# Mutating a minibinder against a Clostridium PilZ protein

The target was the type IV pilus assembly protein PilZ from Clostridium.

Target sequence: MDTREEIELINKRKFFRVYLKKPICTETSIVQLNGKSVKTHATSICVNDIGIGGLRFSSKLKLPIGDNIIYEFKLKLLHKRYSFRGSIVWKSEKENDEIAYGVHFQMDNKDIPGYFTVFNDLALIIKRRSQHHGCSFCDFKTCPNIPL

Starting minibinder: GYEEVVRIVSKRTGKSESEVRREFRELVKKYGEEFLEGVNSDDPEKRKKAIELVVAYLVMALQ

Predicted complex (target, then binder):
Amino acid sequence: MDTREEIELINKRKFFRVYLKKPICTETSIVQLNGKSVKTHATSICVNDIGIGGLRFSSKLKLPIGDNIIYEFKLKLLHKRYSFRGSIVWKSEKENDEIAYGVHFQMDNKDIPGYFTVFNDLALIIKRRSQHHGCSFCDFKTCPNIPL
Amino acid sequence: GYEEVVRIVSKRTGKSESEVRREFRELVKKYGEEFLEGVNSDDPEKRKKAIELVVAYLVMALQ
Repeated sequence: MDTREEIELINKRKFFRVYLKKPICTETSIVQLNGKSVKTHATSICVNDIGIGGLRFSSKLKLPIGDNIIYEFKLKLLHKRYSFRGSIVWKSEKENDEIAYGVHFQMDNKDIPGYFTVFNDLALIIKRRSQHHGCSFCDFKTCPNIPL
Repeated sequence: GYEEVVRIVSKRTGKSESEVRREFRELVKKYGEEFLEGVNSDDPEKRKKAIELVVAYLVMALQ
């Protein structure tokens, strides 16, 4: 009984997404290949939505899909820096050589309540159109997509 | 194989093959040749997967 309710709450939180009218400029790098730790150069990408389950971003880079390639995503939300790890699980090619990527996060269940609070606060602040959120929003005209 | 990786990365990044080879050597120096496992495999699917991983690393490293 308590276990079923906990699973249902965790699942509900995992589907919550904050959709960003203005994307957040985010640094990404590869941190694991086939289970082995690596550290690549970081590059900038544009995050369009984010939640407990993952994020969606845009880039001109042709990145492979696979659960054996773990990316790290570093971004600033509400005056704090966060780091998330995940793998790319889908992509969709867009106009002008831009590619949309979907990421599934590796997130421990113990961390979910804290991150849910962060994302819920972010959603409320965006809804209120607050002047300053302490977030690294992209400029649509100068948003850095990775040059190839 | 090795030469295929170099050509793909050079094309995608616009960097010279010499620069790509230098970064490839740095990859091997840092993490060992085990990251190259499968790049020369006779199994086309294993080879394709291995090449994609090395290409992904090198494209990111050259940004």

All structures and outcomes described here were computed, and none was measured in an experiment.

## Round 1: Y31F

With Y31F, the hold of the binder on the target was predicted to loosen. The mutation removed the hydroxyl from Tyr31 in the binder's second helix. Neither version could be placed reliably on the target, so no contact explained the difference. The starting design remained the current lead.

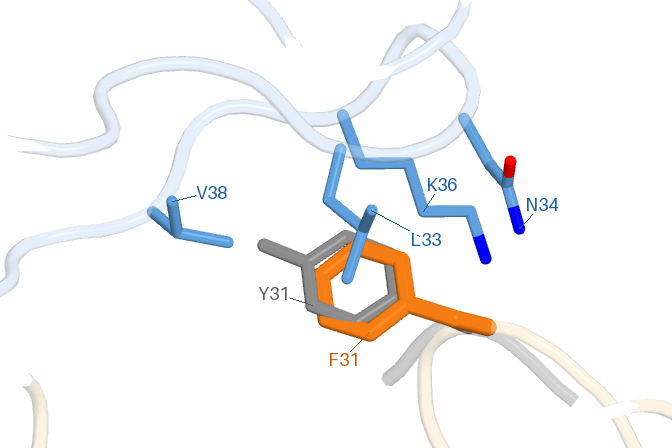
Y31F near target Leu33, Asn34, Lys36 and Val38, with the old binder laid onto the new pose; in close-ups the old side chain is gray, the new one orange and the target's residues blue. Throughout, dashed lines are the polar contacts of just the one model drawn; the description keeps to bonds found in a majority of the models.

## Round 2: F35Q and A56F

Together, the F35Q and A56F mutations compromised predicted affinity for the target. An aromatic ring in helix 3 gave way to a polar amide, while a small side chain in helix 4 became bulky. The binding mode stayed uncertain and neither change could be singled out. Both were dropped.

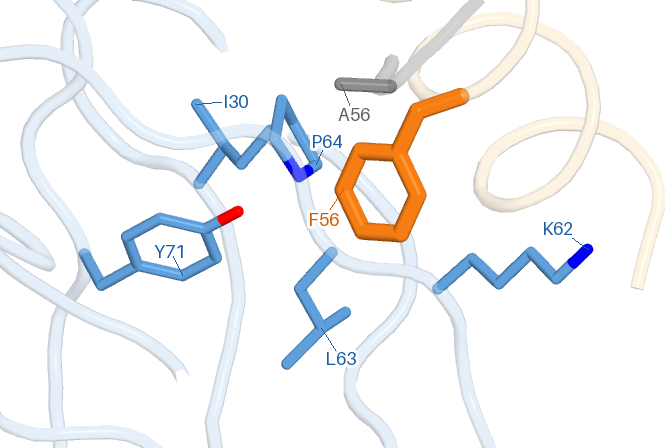
A56F beside target Ile30, Lys62, Leu63, Pro64 and Tyr71.

## Round 3: F35Y and A50Q

The variant with F35Y and A50Q was predicted to leave the binder far better able to bind the target. For the first time, the model settled on a credible binding mode. Binder Tyr35, in helix 3, lay against Leu33 on a target strand, and Gln50, in helix 4, grazed target Asn34.

Tyrosine offers a leucine much the same ring as phenylalanine does, while its hydroxyl tolerates water, which may suit the edge of an interface. The mutations arrived together, however, so neither could claim the gain. Both entered the current lead.

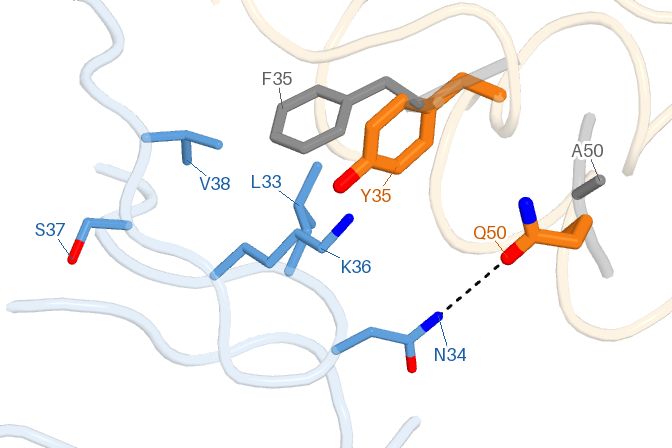
F35Y and A50Q with target Leu33, Asn34, Lys36, Ser37 and Val38.

## Round 4: K49L

Next, K49L was examined, and predicted binding was greatly diminished by it. Lys49 in binder helix 4 had only brushed target Asn68, yet with leucine there the complex no longer had a dependable arrangement. So faint a contact did not explain so large a loss, although a charged side chain may simply suit this spot better than a greasy one. Lysine stayed.

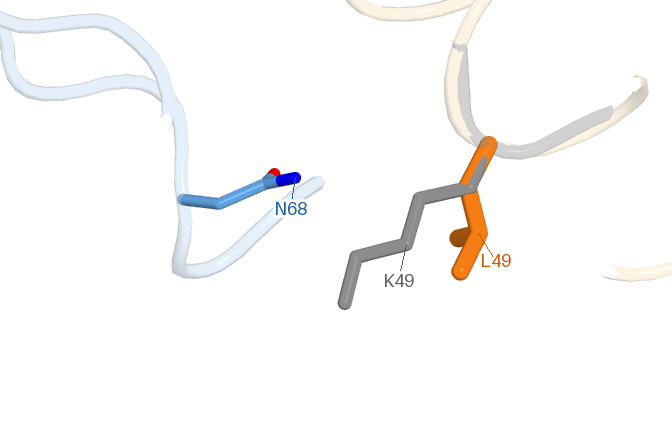
K49L near target Asn68, with the variant laid onto the earlier design's pose.

## Round 5: A61Q

The computed effect of A61Q on binding was strongly favorable. Ala61, near the end of binder helix 4, had made only glancing contact with Thr40 and His41 in a target loop. Gln61 rested against His41 and hydrogen-bonded to both its side chain and its backbone, while the binder's own backbone also bonded to that histidine.

A glutamine amide can both donate and accept hydrogen bonds, making it a good partner for a loop with exposed polar groups. These bonds probably outweighed the loss of packing between binder Tyr57 and target Val38. A61Q joined the current lead.

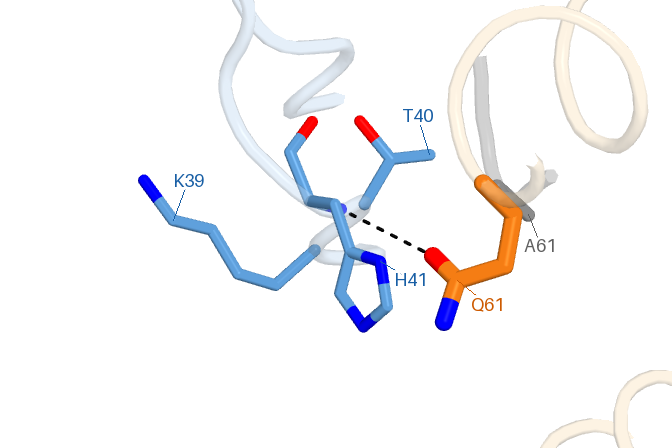
A61Q beside target Lys39, Thr40 and His41.

## Round 6: Y31V and E52M

The binder bearing Y31V and E52M was predicted to stick to the target less well than the current lead. Binder Tyr31 had packed against target Val38 and hydrogen-bonded to the backbone of Lys39. The shorter valine did neither, instead meeting target Lys36 through packing and a backbone hydrogen bond. In helix 4, Met52 leaned on target Pro64, where Glu52 had merely skimmed Pro64, Ile65 and Ile69.

Elsewhere, binder Tyr35 gained a hydrogen bond to the backbone of target Leu33 and Tyr57 regained Val38, but Ala56 lost Ile69. New contacts did not add up to a better design, and the pair was discarded.

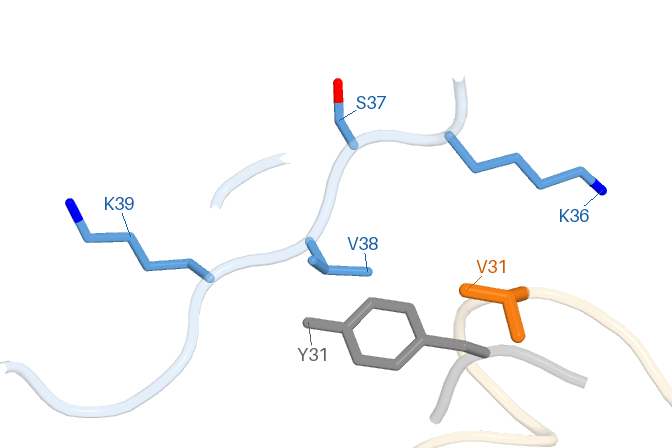
Y31V beside target Lys36, Ser37, Val38 and Lys39.

## Round 7: Q63E

With Q63E, the binder's modelled grip on the target weakened. Gln63, the binder's last residue, had packed against target Thr43 and Leu61. Glutamate kept only Leu61, although binder Tyr57 recovered its contact with target Val38. The two side chains are nearly the same shape, so the likely cost was a negative charge beside uncharged partners. Glutamine was retained.

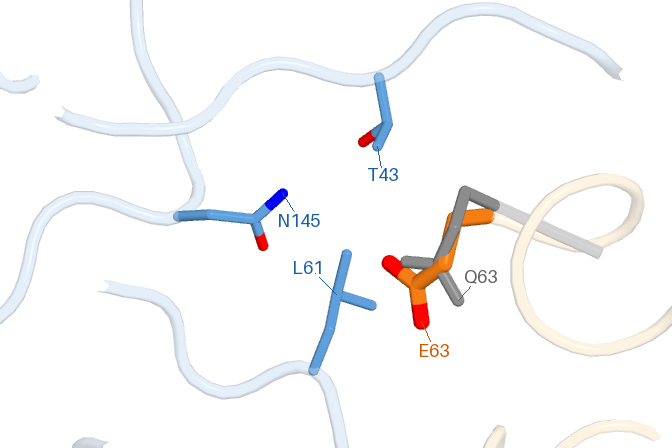
Q63E with target Thr43, Leu61 and Asn145.

## Round 8: E34D

The E34D mutation boosted predicted affinity for the target. Glu34 in binder helix 3 had formed a salt bridge with target Lys36, and aspartate preserved it with a side chain one carbon shorter. In helix 4, binder Val59 gained packing against target Leu63.

A shorter acid has less flexibility to give up on binding, and it may also have let the binder sit a little differently. The mutation was carried into the current lead alongside F35Y, A50Q and A61Q.

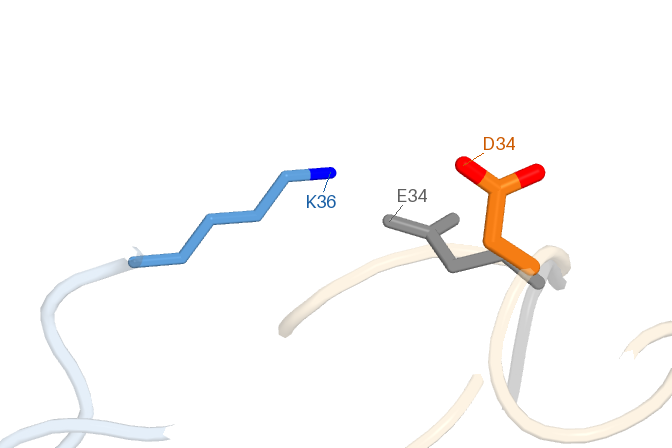
E34D beside target Lys36.

## Round 9: D34Q and Y57D

The variant with D34Q and Y57D was expected to be far less able to bind the target. Glutamine removed the charge that had paired with target Lys36. Aspartate replaced the ring of Tyr57, in binder helix 4, which had lain against target Leu33 and Thr40. No trustworthy binding mode remained. Either the missing salt bridge or an acid facing a leucine could have been responsible, and both mutations were rejected.

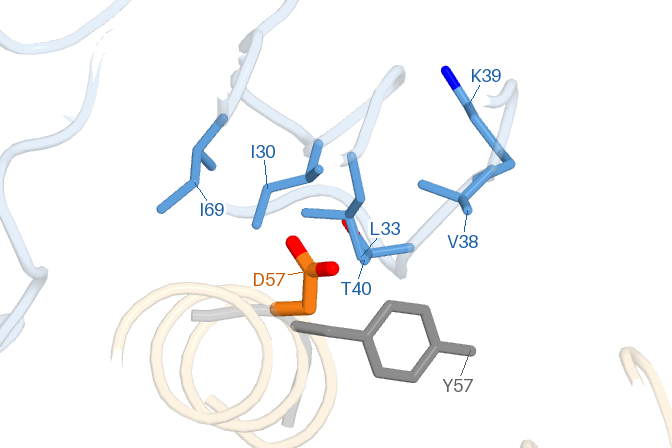
Y57D near target Ile30, Leu33, Val38, Lys39, Thr40 and Ile69, with the variant laid onto the earlier design's pose.

## Round 10: Y35N and Y57R

When Y35N and Y57R were examined together, computed binding was sharply diminished. Both binder tyrosines had packed against target Leu33, and with a small amide and a long cation in their places the binder could not be positioned with confidence. The result suggested that this leucine needed nonpolar cover, without showing which ring mattered more. The current lead kept both.

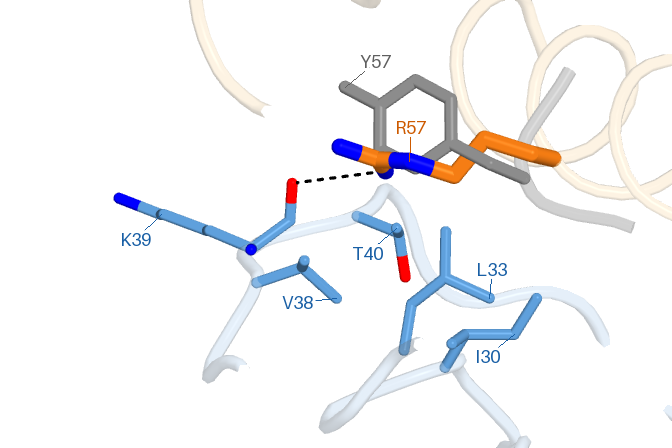
Y57R with target Ile30, Leu33, Val38, Lys39 and Thr40.

## Round 11: A56S

The predicted effect of A56S on binding was detrimental. The methyl group of Ala56, in binder helix 4, had nestled against target Pro64 and Ile69. Serine made only weak contact with these residues and Ile30. Nearby, binder Leu53 lost its packing on target Leu33, and Val59 and Met60 both lost Leu63.

A hydroxyl in hydrophobic surroundings gives up water and gets little in return, which may have unsettled this stretch of the helix. Alanine was kept.

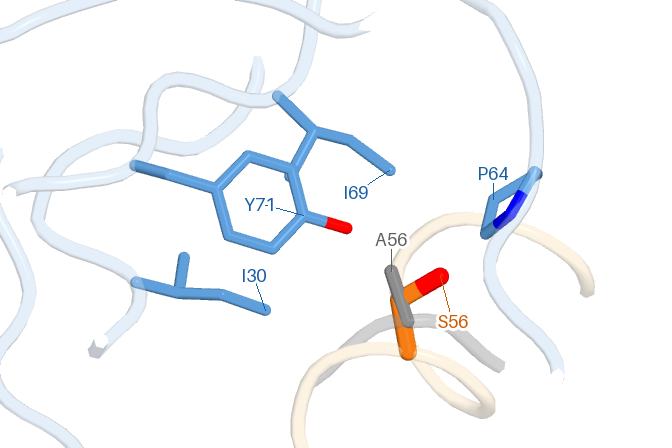
A56S among target Ile30, Pro64, Ile69 and Tyr71.

## Round 12: L36Y

In the model, the binder bearing L36Y stuck to the target worse than the current lead. Position 36 in helix 3 made no consistent contact with the target as either leucine or tyrosine. Even so, binder Val59 lost target Leu63, and Met60 lost Tyr71. The effect was presumably indirect, perhaps because the larger ring altered how the binder's helices fitted together. The mutation was not adopted.

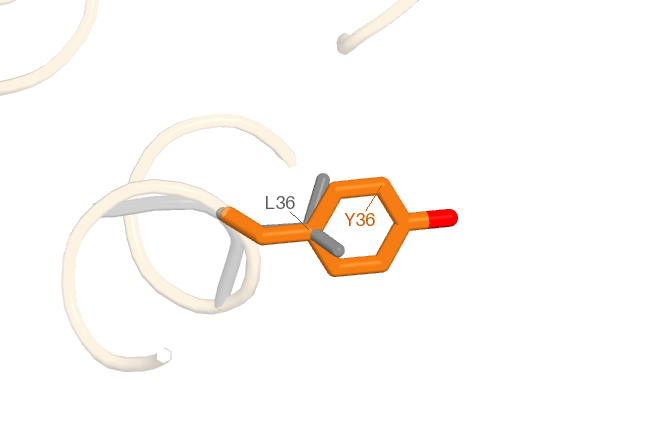
L36Y, with no target residue close enough to be drawn.

## Round 13: Q63H

With Q63H, the binder's hold on the target was predicted to slacken. The terminal histidine still packed against target Leu61, but it exchanged glutamine's packing on Thr43 for a hydrogen bond. The contacts of binder Val59 with target Leu63 and of Met60 with Tyr71 also disappeared.

Histidine and glutamate had now both given up packing on Thr43, suggesting that the neutral, flexible glutamine fitted this spot better. It remained in place.

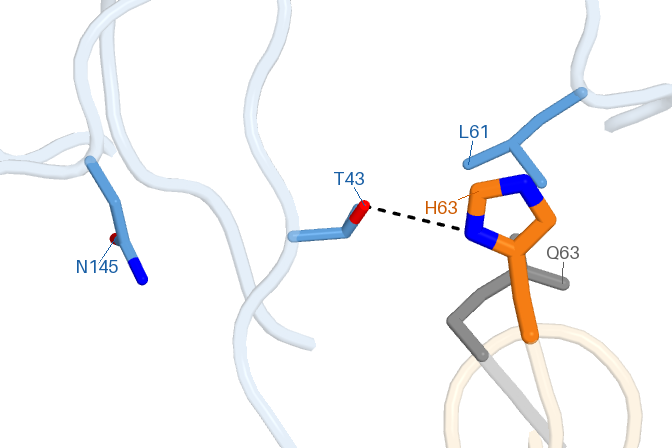
Q63H with target Thr43, Leu61 and Asn145.

## Round 14: A56F

The A56F mutation, this time on its own, severely compromised predicted affinity. Where binder Ala56 had fitted against target Pro64 and Ile69, phenylalanine left the complex without a convincing arrangement. The ring was probably too large for the space between helix and target. Taken with the serine result, this pointed to a site that needed a side chain both small and nonpolar, and Ala56 stayed.

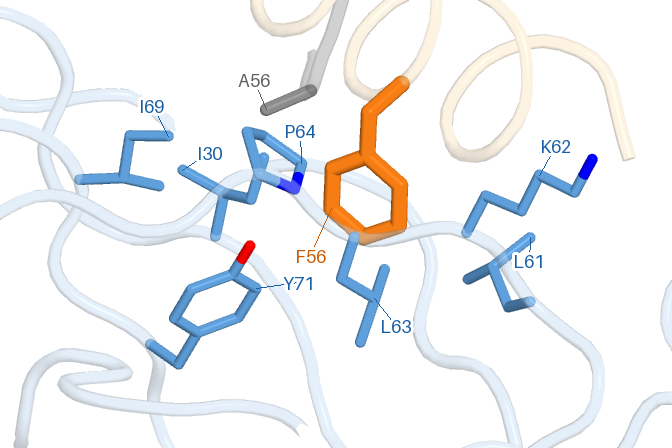
A56F among target Ile30, Leu61, Lys62, Leu63, Pro64, Ile69 and Tyr71.

## Round 15: R12M and Q61A

The variant with R12M and Q61A was predicted to leave the binder much less able to bind. Met12, in binder helix 1, packed against target Lys62 just as arginine had. Ala61, however, gave up all the hydrogen bonds to target His41 and only grazed that residue and Thr40. Binder Val59 also lost target Leu63, and Gln63 lost Thr43.

Since Q61A undid the large gain of round 5, it was the likelier main cause, though this pair alone could not prove it. Neither mutation was kept.

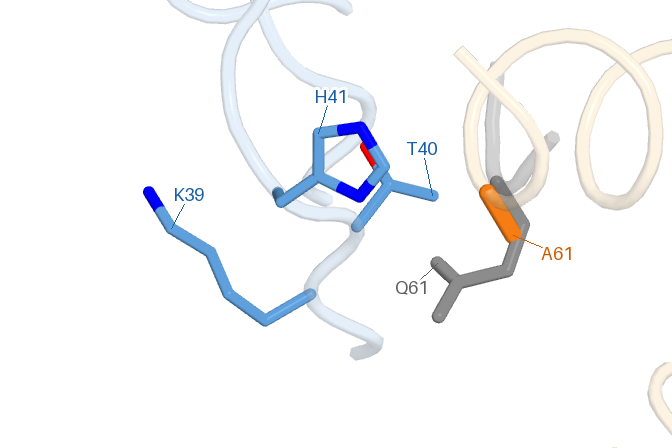
Q61A beside target Lys39, Thr40 and His41.

## Round 16: R12M

Here R12M was examined alone, and modelled binding was diminished by it, though less than by the preceding pair. Methionine again preserved the packing against target Lys62. Farther away, binder Gln61 picked up packing on target Thr40 but lost its hydrogen bond to the His41 side chain, while Val59 lost Leu63 and Met60 lost Tyr71.

The local contact did not explain these shifts. The milder decline did support the inference that Q61A had added to the damage in round 15. Arg12 was retained.

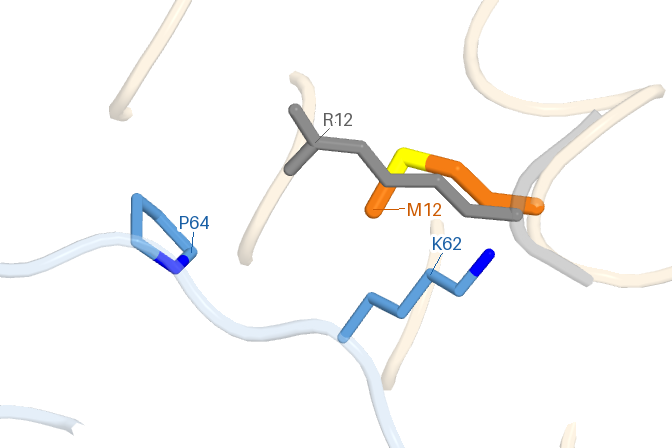
R12M beside target Lys62 and Pro64.

## Round 17: Y57N

The computed effect of Y57N on binding was highly detrimental. Binder Tyr57 had spanned target Leu33 and Thr40, and with asparagine the model found no reliable placement for the binder. A short polar side chain probably could not cover the same surface. Unlike the earlier pairs involving this position, the single mutation showed that losing the tyrosine could cause a large predicted drop by itself. The current lead was unchanged.

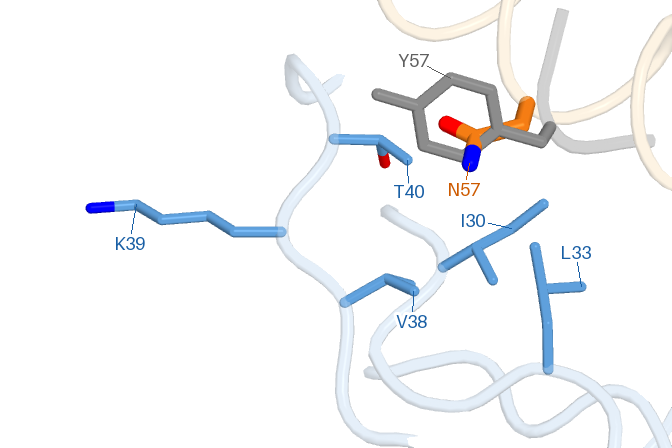
Y57N with target Ile30, Leu33, Val38, Lys39 and Thr40.

## Round 18: A56E and Y57F

The binder bearing A56E and Y57F was expected to stick to the target far worse than the current lead. The contacts of Ala56 with target Pro64 and Ile69, and of Tyr57 with Leu33 and Thr40, gave way to an uncertain binding mode.

Glutamate brought both bulk and charge to a position that had tolerated neither phenylalanine nor serine, making it the natural suspect. Y57F preserved the ring but was not tested alone, so the value of the tyrosine hydroxyl remained unknown. Both mutations were set aside.

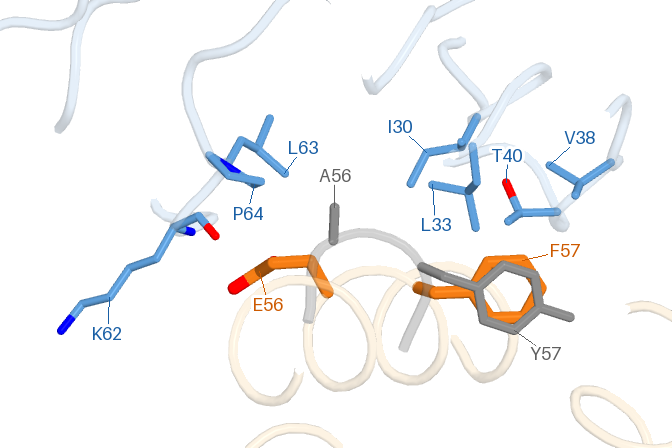
Y57F and A56E with target Ile30, Leu33, Val38, Thr40, Lys62, Leu63 and Pro64.

## Round 19: Y31R and Q61E

With Y31R and Q61E, the predicted hold on the target loosened greatly. Binder Arg31 still packed against target Val38, but it hydrogen-bonded to the backbone of Ser37 instead of Lys39. Glu61 packed against target Thr40 and His41 and kept the hydrogen bonds involving backbone atoms, while losing the one between its side chain and the histidine's.

Packing also disappeared between binder Tyr35 and target Leu33, Met60 and Tyr71, and Gln63 and Thr43. The blame could not be divided between the mutations, and neither was carried forward.

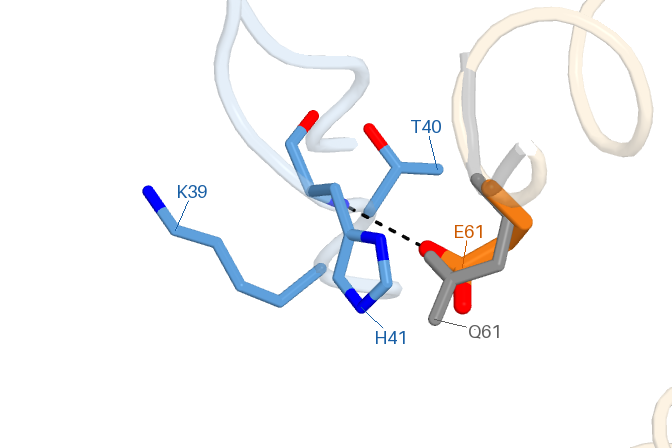
Q61E beside target Lys39, Thr40 and His41.

## What the predictions favored

The best design overall came from round 8 and carried E34D, F35Y, A50Q and A61Q. It was predicted to bind far better than the starting design, with a confidently modelled interface.

Final minibinder: GYEEVVRIVSKRTGKSESEVRREFRELVKKYGEDYLEGVNSDDPEKRKKQIELVVAYLVMQLQ

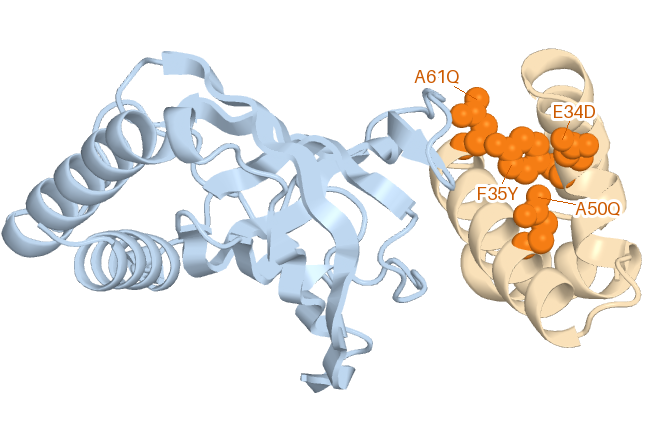
The whole final complex, with the target pale blue, the binder pale orange and the side chains that differ from the start shown as orange spheres.

The predictions favored a largely nonpolar face on binder helix 4. Met60 reached target Thr28, Ser29, Ile30, Thr40, Thr43, Leu63 and Tyr71. Leu53 lay against Leu33, Asn34, Asn68 and Ile69, and Val59 against Leu63, although none of these three binder positions was varied. Position 56 did best with a small, nonpolar alanine against Pro64 and Ile69, and positions 35 and 57 with tyrosines covering Leu33.

Around this core, the models favored well-matched polar groups: glutamine at 61 to hydrogen-bond with target His41, aspartate at 34 to pair with Lys36, and neutral glutamine at 63 against Thr43 and Leu61. Binder Tyr31 linked target Val38 with the backbone of Lys39, while Gln50, kept as half of a pair, had no clear contact in the final complex.

The changes to avoid, by these predictions, were bulk or polarity at position 56, a small polar residue at 57, alanine at 61, and glutamate or histidine at 63. The models also favored leaving binder Arg12, Leu36 and Lys49 alone, even though their direct contacts did little to explain why.